# Substitutions in an antibody Fv directed at a Tai4 family protein

The target is a T6SS amidase immunity protein of the Tai4 family, from Alteromonadales.

Target sequence (residues cited without a prefix): MGIKKLTILSCMCYLTSVMTHAHELDLMTEKKLFKNYALAICIASEYKELSISKDAGRALTGYREFGKLDLGVYRDAYALLEDWKSKPYLSQSGDPIKLARCIDFHNSPEIENLFLENNPCLDDTNWRDKSQFKVRCPLESSN

Starting Fv (heavy and light chains prefixed H: and L:, each numbered sequentially): VH: QVQLVESGAEVKKPGSSVKVSCKASGGDYVDQSSSWVRQAPGRGLEWMGRFDTAFGKSNYAQNFPGRVTITADKSTSTVYMELRSLTSDDTAVYYCAREDLYDLSLVWGQGTMVTVSS VL: AIRMTQSPSTLSASVGDRVTITCRASQTIGNFVAWYQQKPGKAPKLLIYDASKPESGVPSRFSGSGSGTEFTLTISSLQPDDFATYYCQQERSAPPWTFGQGTRLEIK

In silico complex, binder last:
Amino acid sequence: MGIKKLTILSCMCYLTSVMTHAHELDLMTEKKLFKNYALAICIASEYKELSISKDAGRALTGYREFGKLDLGVYRDAYALLEDWKSKPYLSQSGDPIKLARCIDFHNSPEIENLFLENNPCLDDTNWRDKSQFKVRCPLESSN
Amino acid sequence: QVQLVESGAEVKKPGSSVKVSCKASGGDYVDQSSSWVRQAPGRGLEWMGRFDTAFGKSNYAQNFPGRVTITADKSTSTVYMELRSLTSDDTAVYYCAREDLYDLSLVWGQGTMVTVSS
Amino acid sequence: AIRMTQSPSTLSASVGDRVTITCRASQTIGNFVAWYQQKPGKAPKLLIYDASKPESGVPSRFSGSGSGTEFTLTISSLQPDDFATYYCQQERSAPPWTFGQGTRLEIK
């Protein structure tokens, strides 16, 4: 209610992309938010000296802030990332392939298991806003 | 190493407002969440609110209904906390804190004493 | 909001003693508890997160345990630097992330 009014009243501002992305985050499933968080922390830390690192830093805060997982889960994801980064991820010629590491990390069994162990979508008993539960947890919302 | 420096002590009258600043230096301020915690003299810690600069998402404690606003100025790496409609019960040290981007550990400001007296 | 109740409010102990501080949550919060140390005139310092995980650089004499609604901070052998006030804080998913009222640890 009133979402379009908020957008219309943003006078003299052409930074609507931030509000558009915030809206998209409101609509993502909890698993998607967390897996995107995992990708973003990897890119942010692997490319630390480049501008994409700051961009990924902004993204990861959004994926975390809009999610329902407890803060400790995000700390555990970072610990898993540090373990992944401690191992070489090289081409046959010995060149680093940091992007492939991040894509594989975000899709890894470790990230999947971390989500499942802390899955906020098992039922709606801890959700005060049941309509939000339906959006964030579509497979569980039938009851 | 990021350091957080808060604005100086303030003496305020009941009914007025206070705006405490929290400036980051010695590192990247960019797009990290900030929290505000206060402590009345001889009392415990009280969480006031949190603000995510990147997406403008705020969360305020219910015991400050409509009285707290947290804002940020990226150009100066400064976060502000404004507390309105002050009473003597608001006399406290006000701390800002910033969350590390990755492990969520906190870097704290030195605290700002706000004294509310008539 | 989730209430956190600490006990005791004040604890007197000697160097070398083992001390335990308890924090009880008004509802189950899993293991999402942090413990802070605060000295007079200073900002709080994080010791333990996720009930039992030490923050980097925290001496091994500090340990945490518990889950659900009851949590403990233990200092296995008190050192002079450990006389301070200790706070638990719940970090359950959404704010507010409330603090316990504090436990002041004094030298006997």

All structures and binding outcomes here are computational predictions, not measurements.

## H:V30D + H:D52V + H:Y102E + L:S93D

In the starting template, H:V30 has no stable contact, H:D52 lies against E65, and the L:S93 backbone hydrogen-bonds to D70. H:Y102 rests on A44, S45 and Y78 and hydrogen-bonds to the backbone of the first two.

Together, the substitutions greatly hurt predicted binding. No reliable bound arrangement emerges, so no single change can be blamed.

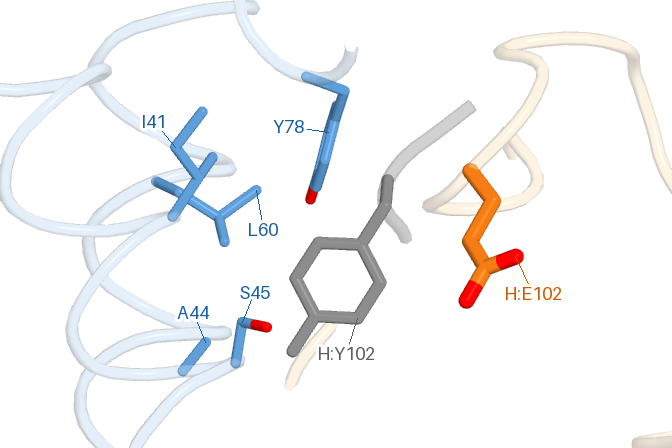
H:Y102E near A44, S45 and Y78, with the old side chain gray, the new one orange and target residues blue. In every panel, a dashed line is a polar contact in that particular model; only those that persist from model to model count as bonds in the text.

## L:G30K

L:G30, in CDR-L1, makes no lasting contact with the target.

According to the model, lysine increases binding, and this design becomes the template. The new side chain only grazes D70, E117 and N118, but its charge may suit that acidic neighborhood. Elsewhere, H:D52 gains a hydrogen bond to T61, L:S93 one to N126, and L:R92 a salt bridge to D123.

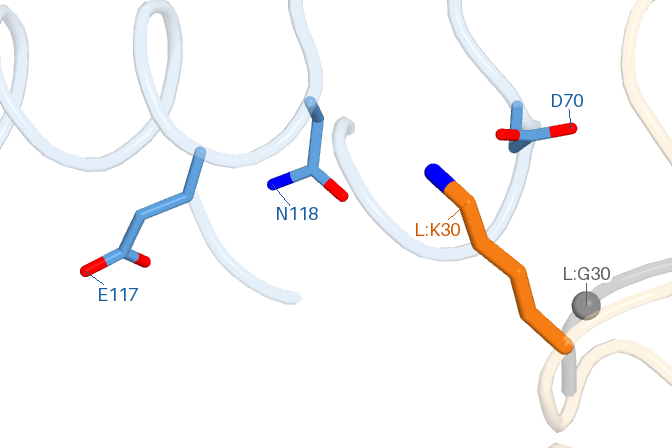
L:G30K with D70, E117 and N118.

## H:L101F

H:L101, in CDR-H3, sits against G57 and L60, and its backbone hydrogen-bonds to R64.

The variant shows a loss in predicted affinity. Phenylalanine reaches A44 as well, and the backbone bond moves to Y78. However, H:Y102 loses Y78 and its bond to S45, and H:L104 leaves R64. The larger ring probably displaces its neighbors, a cost that new polar contacts elsewhere do not repay.

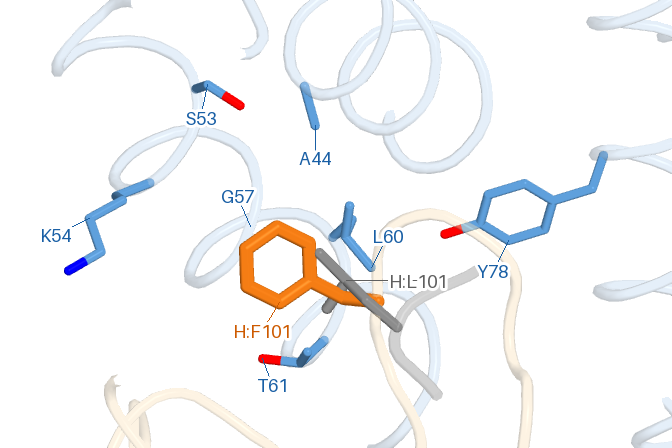
H:L101F with A44, G57, L60 and Y78.

## L:Y49V

The framework residue L:Y49 leans on R75.

The computed consequence for complex formation is a gain, and L:Y49V joins the template. Valine still touches R75, so the ring appears dispensable. The contacts do not explain the improvement: the only other change is that L:S93 releases N126.

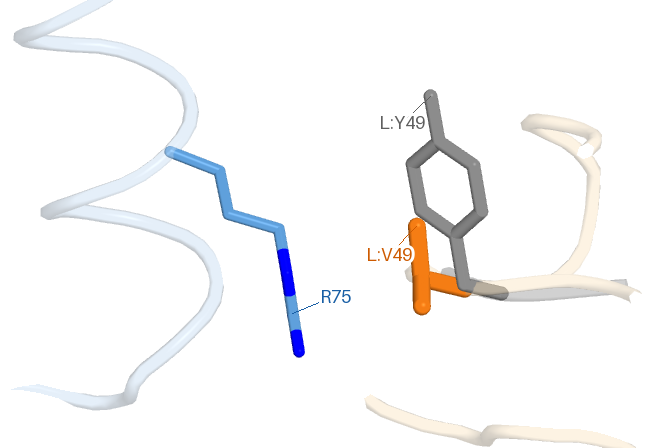
L:Y49V beside R75.

## L:F32Y

L:F32, in CDR-L1, covers D70 and G72.

Predicted binding by the tyrosine variant resembles that of the template, which stays unchanged. The ring keeps both contacts and its hydroxyl bonds to N118, while L:S93 loses a bond to the K68 backbone. An added hydrogen bond may bring little when it merely replaces bonds to water.

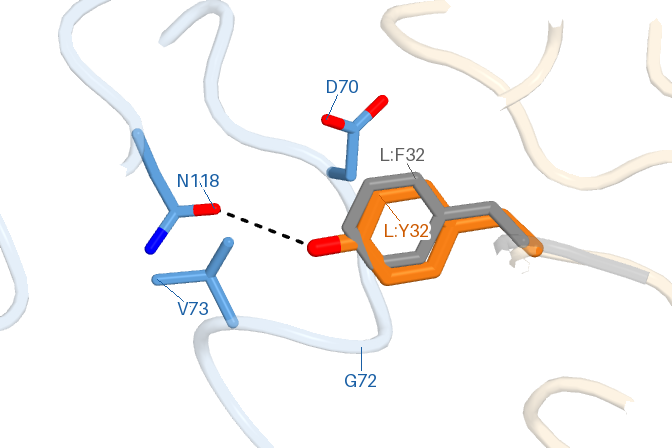
L:F32Y with D70, G72 and N118.

## L:W97I

L:W97, in CDR-L3, packs against L71.

Isoleucine here is predicted to be a severe impairment. It scarcely reaches L71, and the L:S93 backbone bond to D70 disappears, although L:F32 and L:E91 gain contacts nearby. Hydrophobicity alone seems insufficient: the position probably needs the reach and breadth of the indole.

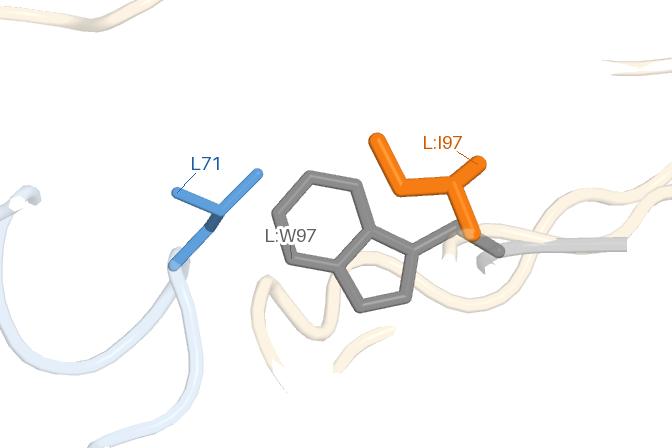
L:W97I beside L71.

## H:Y102E

This substitution now appears alone, replacing the CDR-H3 tyrosine that contacts A44, S45 and Y78.

It hurts predicted binding. Glutamate keeps Y78 and forms a salt bridge with K48, but gives up both packing and hydrogen bonds at A44 and S45. An ion pair is apparently a poor exchange for a ring covering this helical surface.

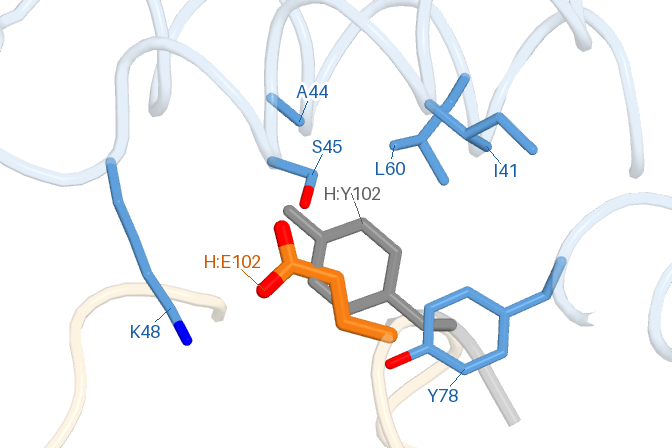
H:Y102E with A44, S45, K48 and Y78.

## H:A54I

H:A54, in CDR-H2, touches R58.

In the model, isoleucine leaves binding essentially unaffected and is not retained. It extends to T61, but H:D52 loses its bond to that residue, and packing is lost between H:D31 and R58 and between H:R50 and E65. The extra bulk seems to trade one set of contacts for another.

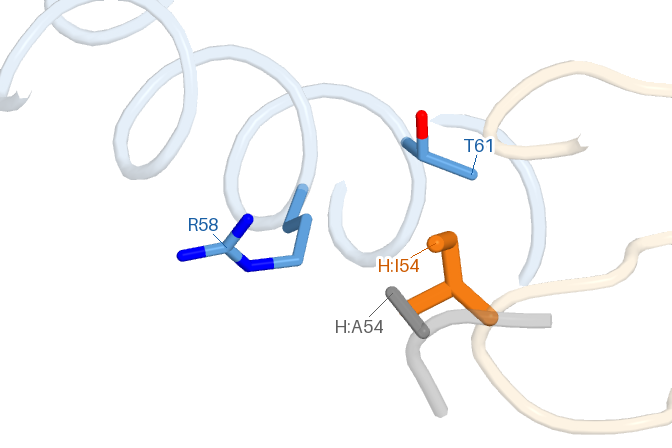
H:A54I with R58 and T61.

## H:D103G

In the current template, H:D103 lies against Y78.

The glycine variant loses predicted affinity. It only brushes R64, and although H:L104 takes over Y78, it leaves R64, while H:L101 loses L60 and H:Y102 its bond to S45. These scattered changes suggest that aspartate helps hold CDR-H3 in shape, whereas glycine loosens it.

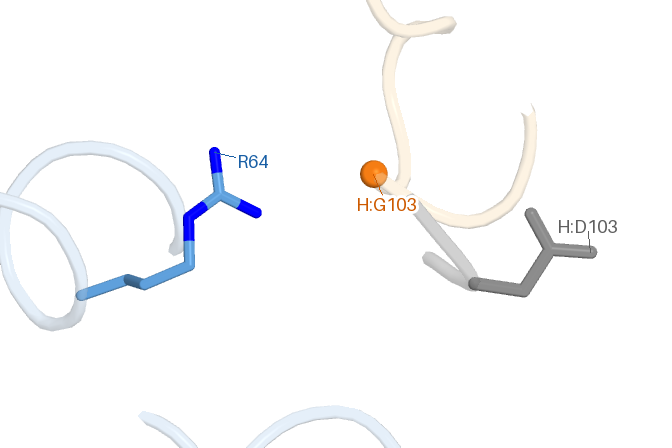
H:D103G near R64, with the previous binder overlaid on the new pose.

## H:A54S + H:F55Y + H:Y102F + L:A94K

H:A54 touches R58, and H:F55 lies across L25, G62 and F66. H:Y102 packs and hydrogen-bonds at the A44, S45 and Y78 surface, while L:A94 hardly reaches K68.

The computed result is a gain, and all four substitutions enter the template. H:S54 keeps R58 and hydrogen-bonds to T61. H:Y55 extends its packing to H21 and A22 and hydrogen-bonds to H21. H:F102 preserves the ring contacts without the hydroxyl, and L:K94 settles against K68. Adding polar bonds while conserving aromatic packing is a plausible explanation, but the credit cannot be divided.

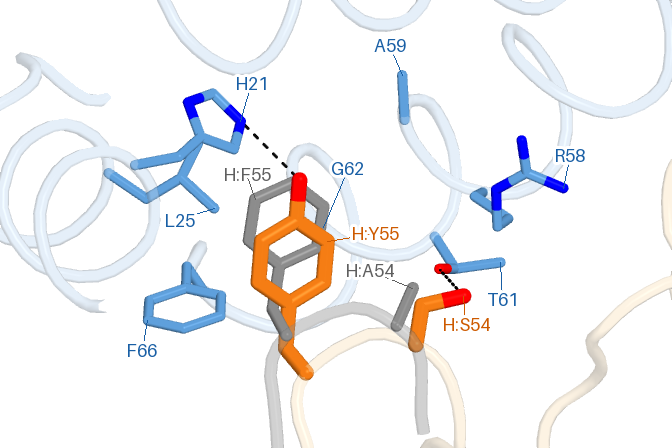
H:F55Y and H:A54S with H21, L25, R58, T61 and F66.

## H:D31N + H:R50Y + L:Q27P + L:R92K

H:D31 rests on R58, and H:R50 pairs with E65 despite the like charge of R64 nearby. L:Q27 grazes T125, and L:R92 forms salt bridges with D70 and D123.

Predicted binding trails far behind that of the template. H:N31 largely withdraws from R58, and L:P27 makes no stable contact. H:Y50 meets E65 with a neutral hydrogen bond, L:K92 keeps D70 but not D123, and H:D52 loses T61 and E65. Weaker charge pairing is a likely contributor, though no substitution is isolated.

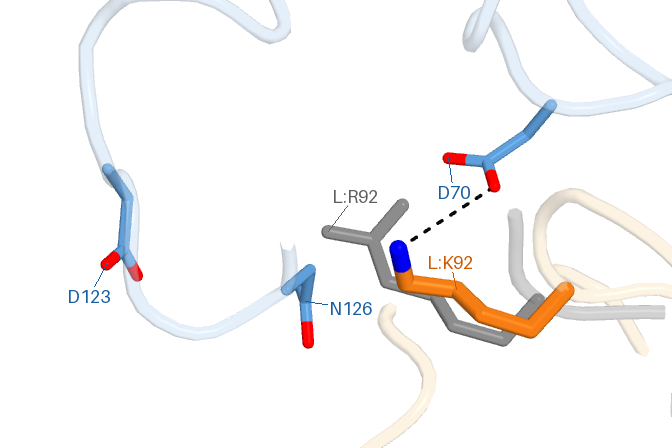
L:R92K with D70, D123 and N126.

## H:Y55H + H:K57V + H:F102H + L:W97V

H:Y55 bonds to H21 and covers the patch around L25 and F66, while H:K57 lies along E65 and F66. H:F102 rests on A44, S45 and Y78, and L:W97 on L71.

The combination is predicted to impair binding heavily. H:H55 loses A22 and the bond to H21, and H:V57 loses E65. H:H102 bonds to S53 and the A44 backbone and touches K48, but leaves Y78. L:V97 makes only glancing contact with L71. That echoes L:W97I and might account for much of the decline, although the other changes also sacrifice packing.

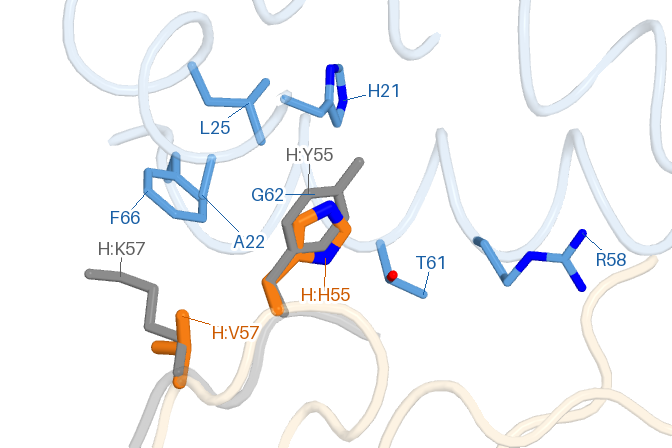
H:Y55H and H:K57V with H21, A22, L25 and F66.

## H:R50T + H:L104Q + L:R92N + L:K94N

H:R50 pairs with E65, and L:R92 with D70 and D123. H:L104 packs against L71, and L:K94 against K68.

These substitutions badly hurt modelled binding. H:T50 and L:N92 retain only faint contacts, and H:Q104 moves from L71 to Y78, which H:F102 and H:D103 vacate. L:N94 bonds to K68 and the N126 backbone and touches R128, but this probably cannot offset the lost salt bridges and hydrophobic contact.

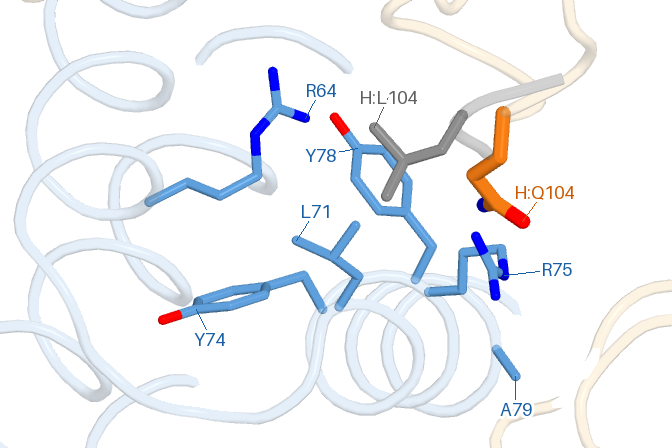
H:L104Q with R64, L71 and Y78.

## H:Y29E + H:Y55F + H:L101T + L:W97V

H:Y29 has no stable contact. H:Y55 bonds to H21 at the edge of its packing patch, H:L101 touches G57 and L60, and L:W97 meets L71.

According to the model, binding decreases sharply. H:E29 remains out of contact, H:F55 loses H21 and A22, and H:T101 loses G57 while gaining a backbone bond to R64. L:V97 no longer holds L71 at all. The causes are confounded, but every design that shrinks L:W97 fares much worse in the predictions.

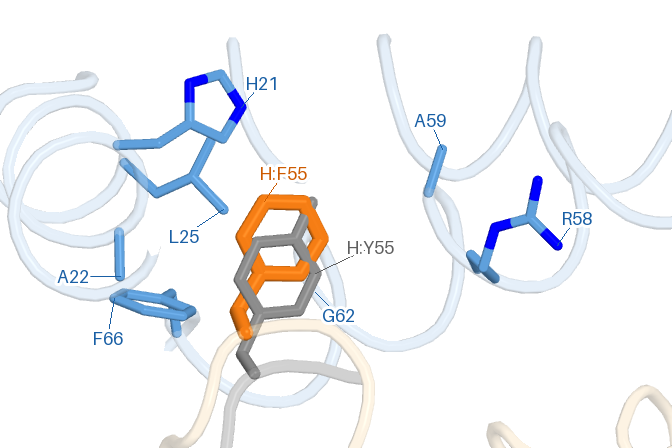
H:Y55F with H21, A22, L25 and F66.

## L:R92W

L:R92, in CDR-L3, packs against D70 and forms salt bridges with it and D123.

The variant shows a large loss in predicted affinity. Tryptophan still lies against D70, but both salt bridges vanish, as does the bond from L:S93 to N126. This acidic site appears to need positive charge more than bulk.

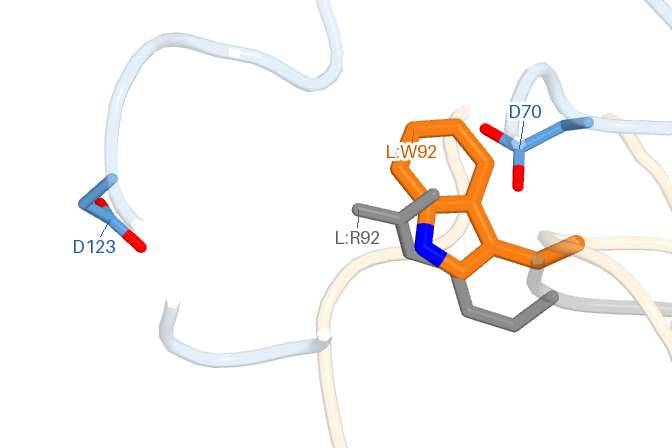
L:R92W with D70 and D123.

## The final design

The best design overall carries H:A54S + H:F55Y + H:Y102F + L:G30K + L:Y49V + L:A94K. It is predicted to bind far better than the starting Fv, with a confidently modelled interface.

Final sequence: VH: QVQLVESGAEVKKPGSSVKVSCKASGGDYVDQSSSWVRQAPGRGLEWMGRFDTSYGKSNYAQNFPGRVTITADKSTSTVYMELRSLTSDDTAVYYCAREDLFDLSLVWGQGTMVTVSS VL: AIRMTQSPSTLSASVGDRVTITCRASQTIKNFVAWYQQKPGKAPKLLIVDASKPESGVPSRFSGSGSGTEFTLTISSLQPDDFATYYCQQERSKPPWTFGQGTRLEIK

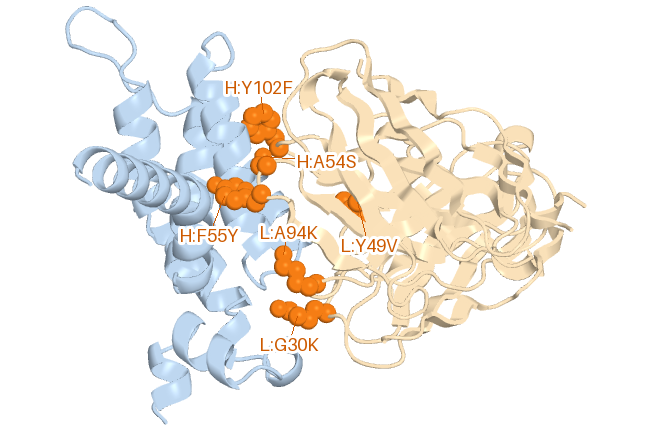
The final complex, with the target pale blue, the binder pale orange and the side chains that differ from the start as orange spheres.

## What this target wants from a binder

The predictions favor well-fitted hydrophobic side chains on the helical surface: tryptophan at L:97 against L71, tyrosine or phenylalanine at H:102 over A44, S45 and Y78, and leucine rather than phenylalanine at H:101. They also favor keeping aspartate at H:103. Tyrosine at H:55, serine at H:54 and leucine at H:104 look suitable, though they are supported only by combined substitutions.

Around these contacts, the predictions favor complementary charge, most clearly arginine at L:92 for D70 and D123, and lysine at L:30 nearby. H:R50 pairs with E65, but is never varied alone. The salt bridges from L:D50 and L:E91 to R75, and from L:K53 to D76, are present at both start and finish but go untested. Valine is preferred to tyrosine at L:49, while a hydroxyl at L:32 or extra bulk at H:54 makes little difference.

The changes to avoid, on this computed evidence, are shrinking L:W97, removing the charge of L:R92, putting an acid at H:102, and crowding or loosening CDR-H3.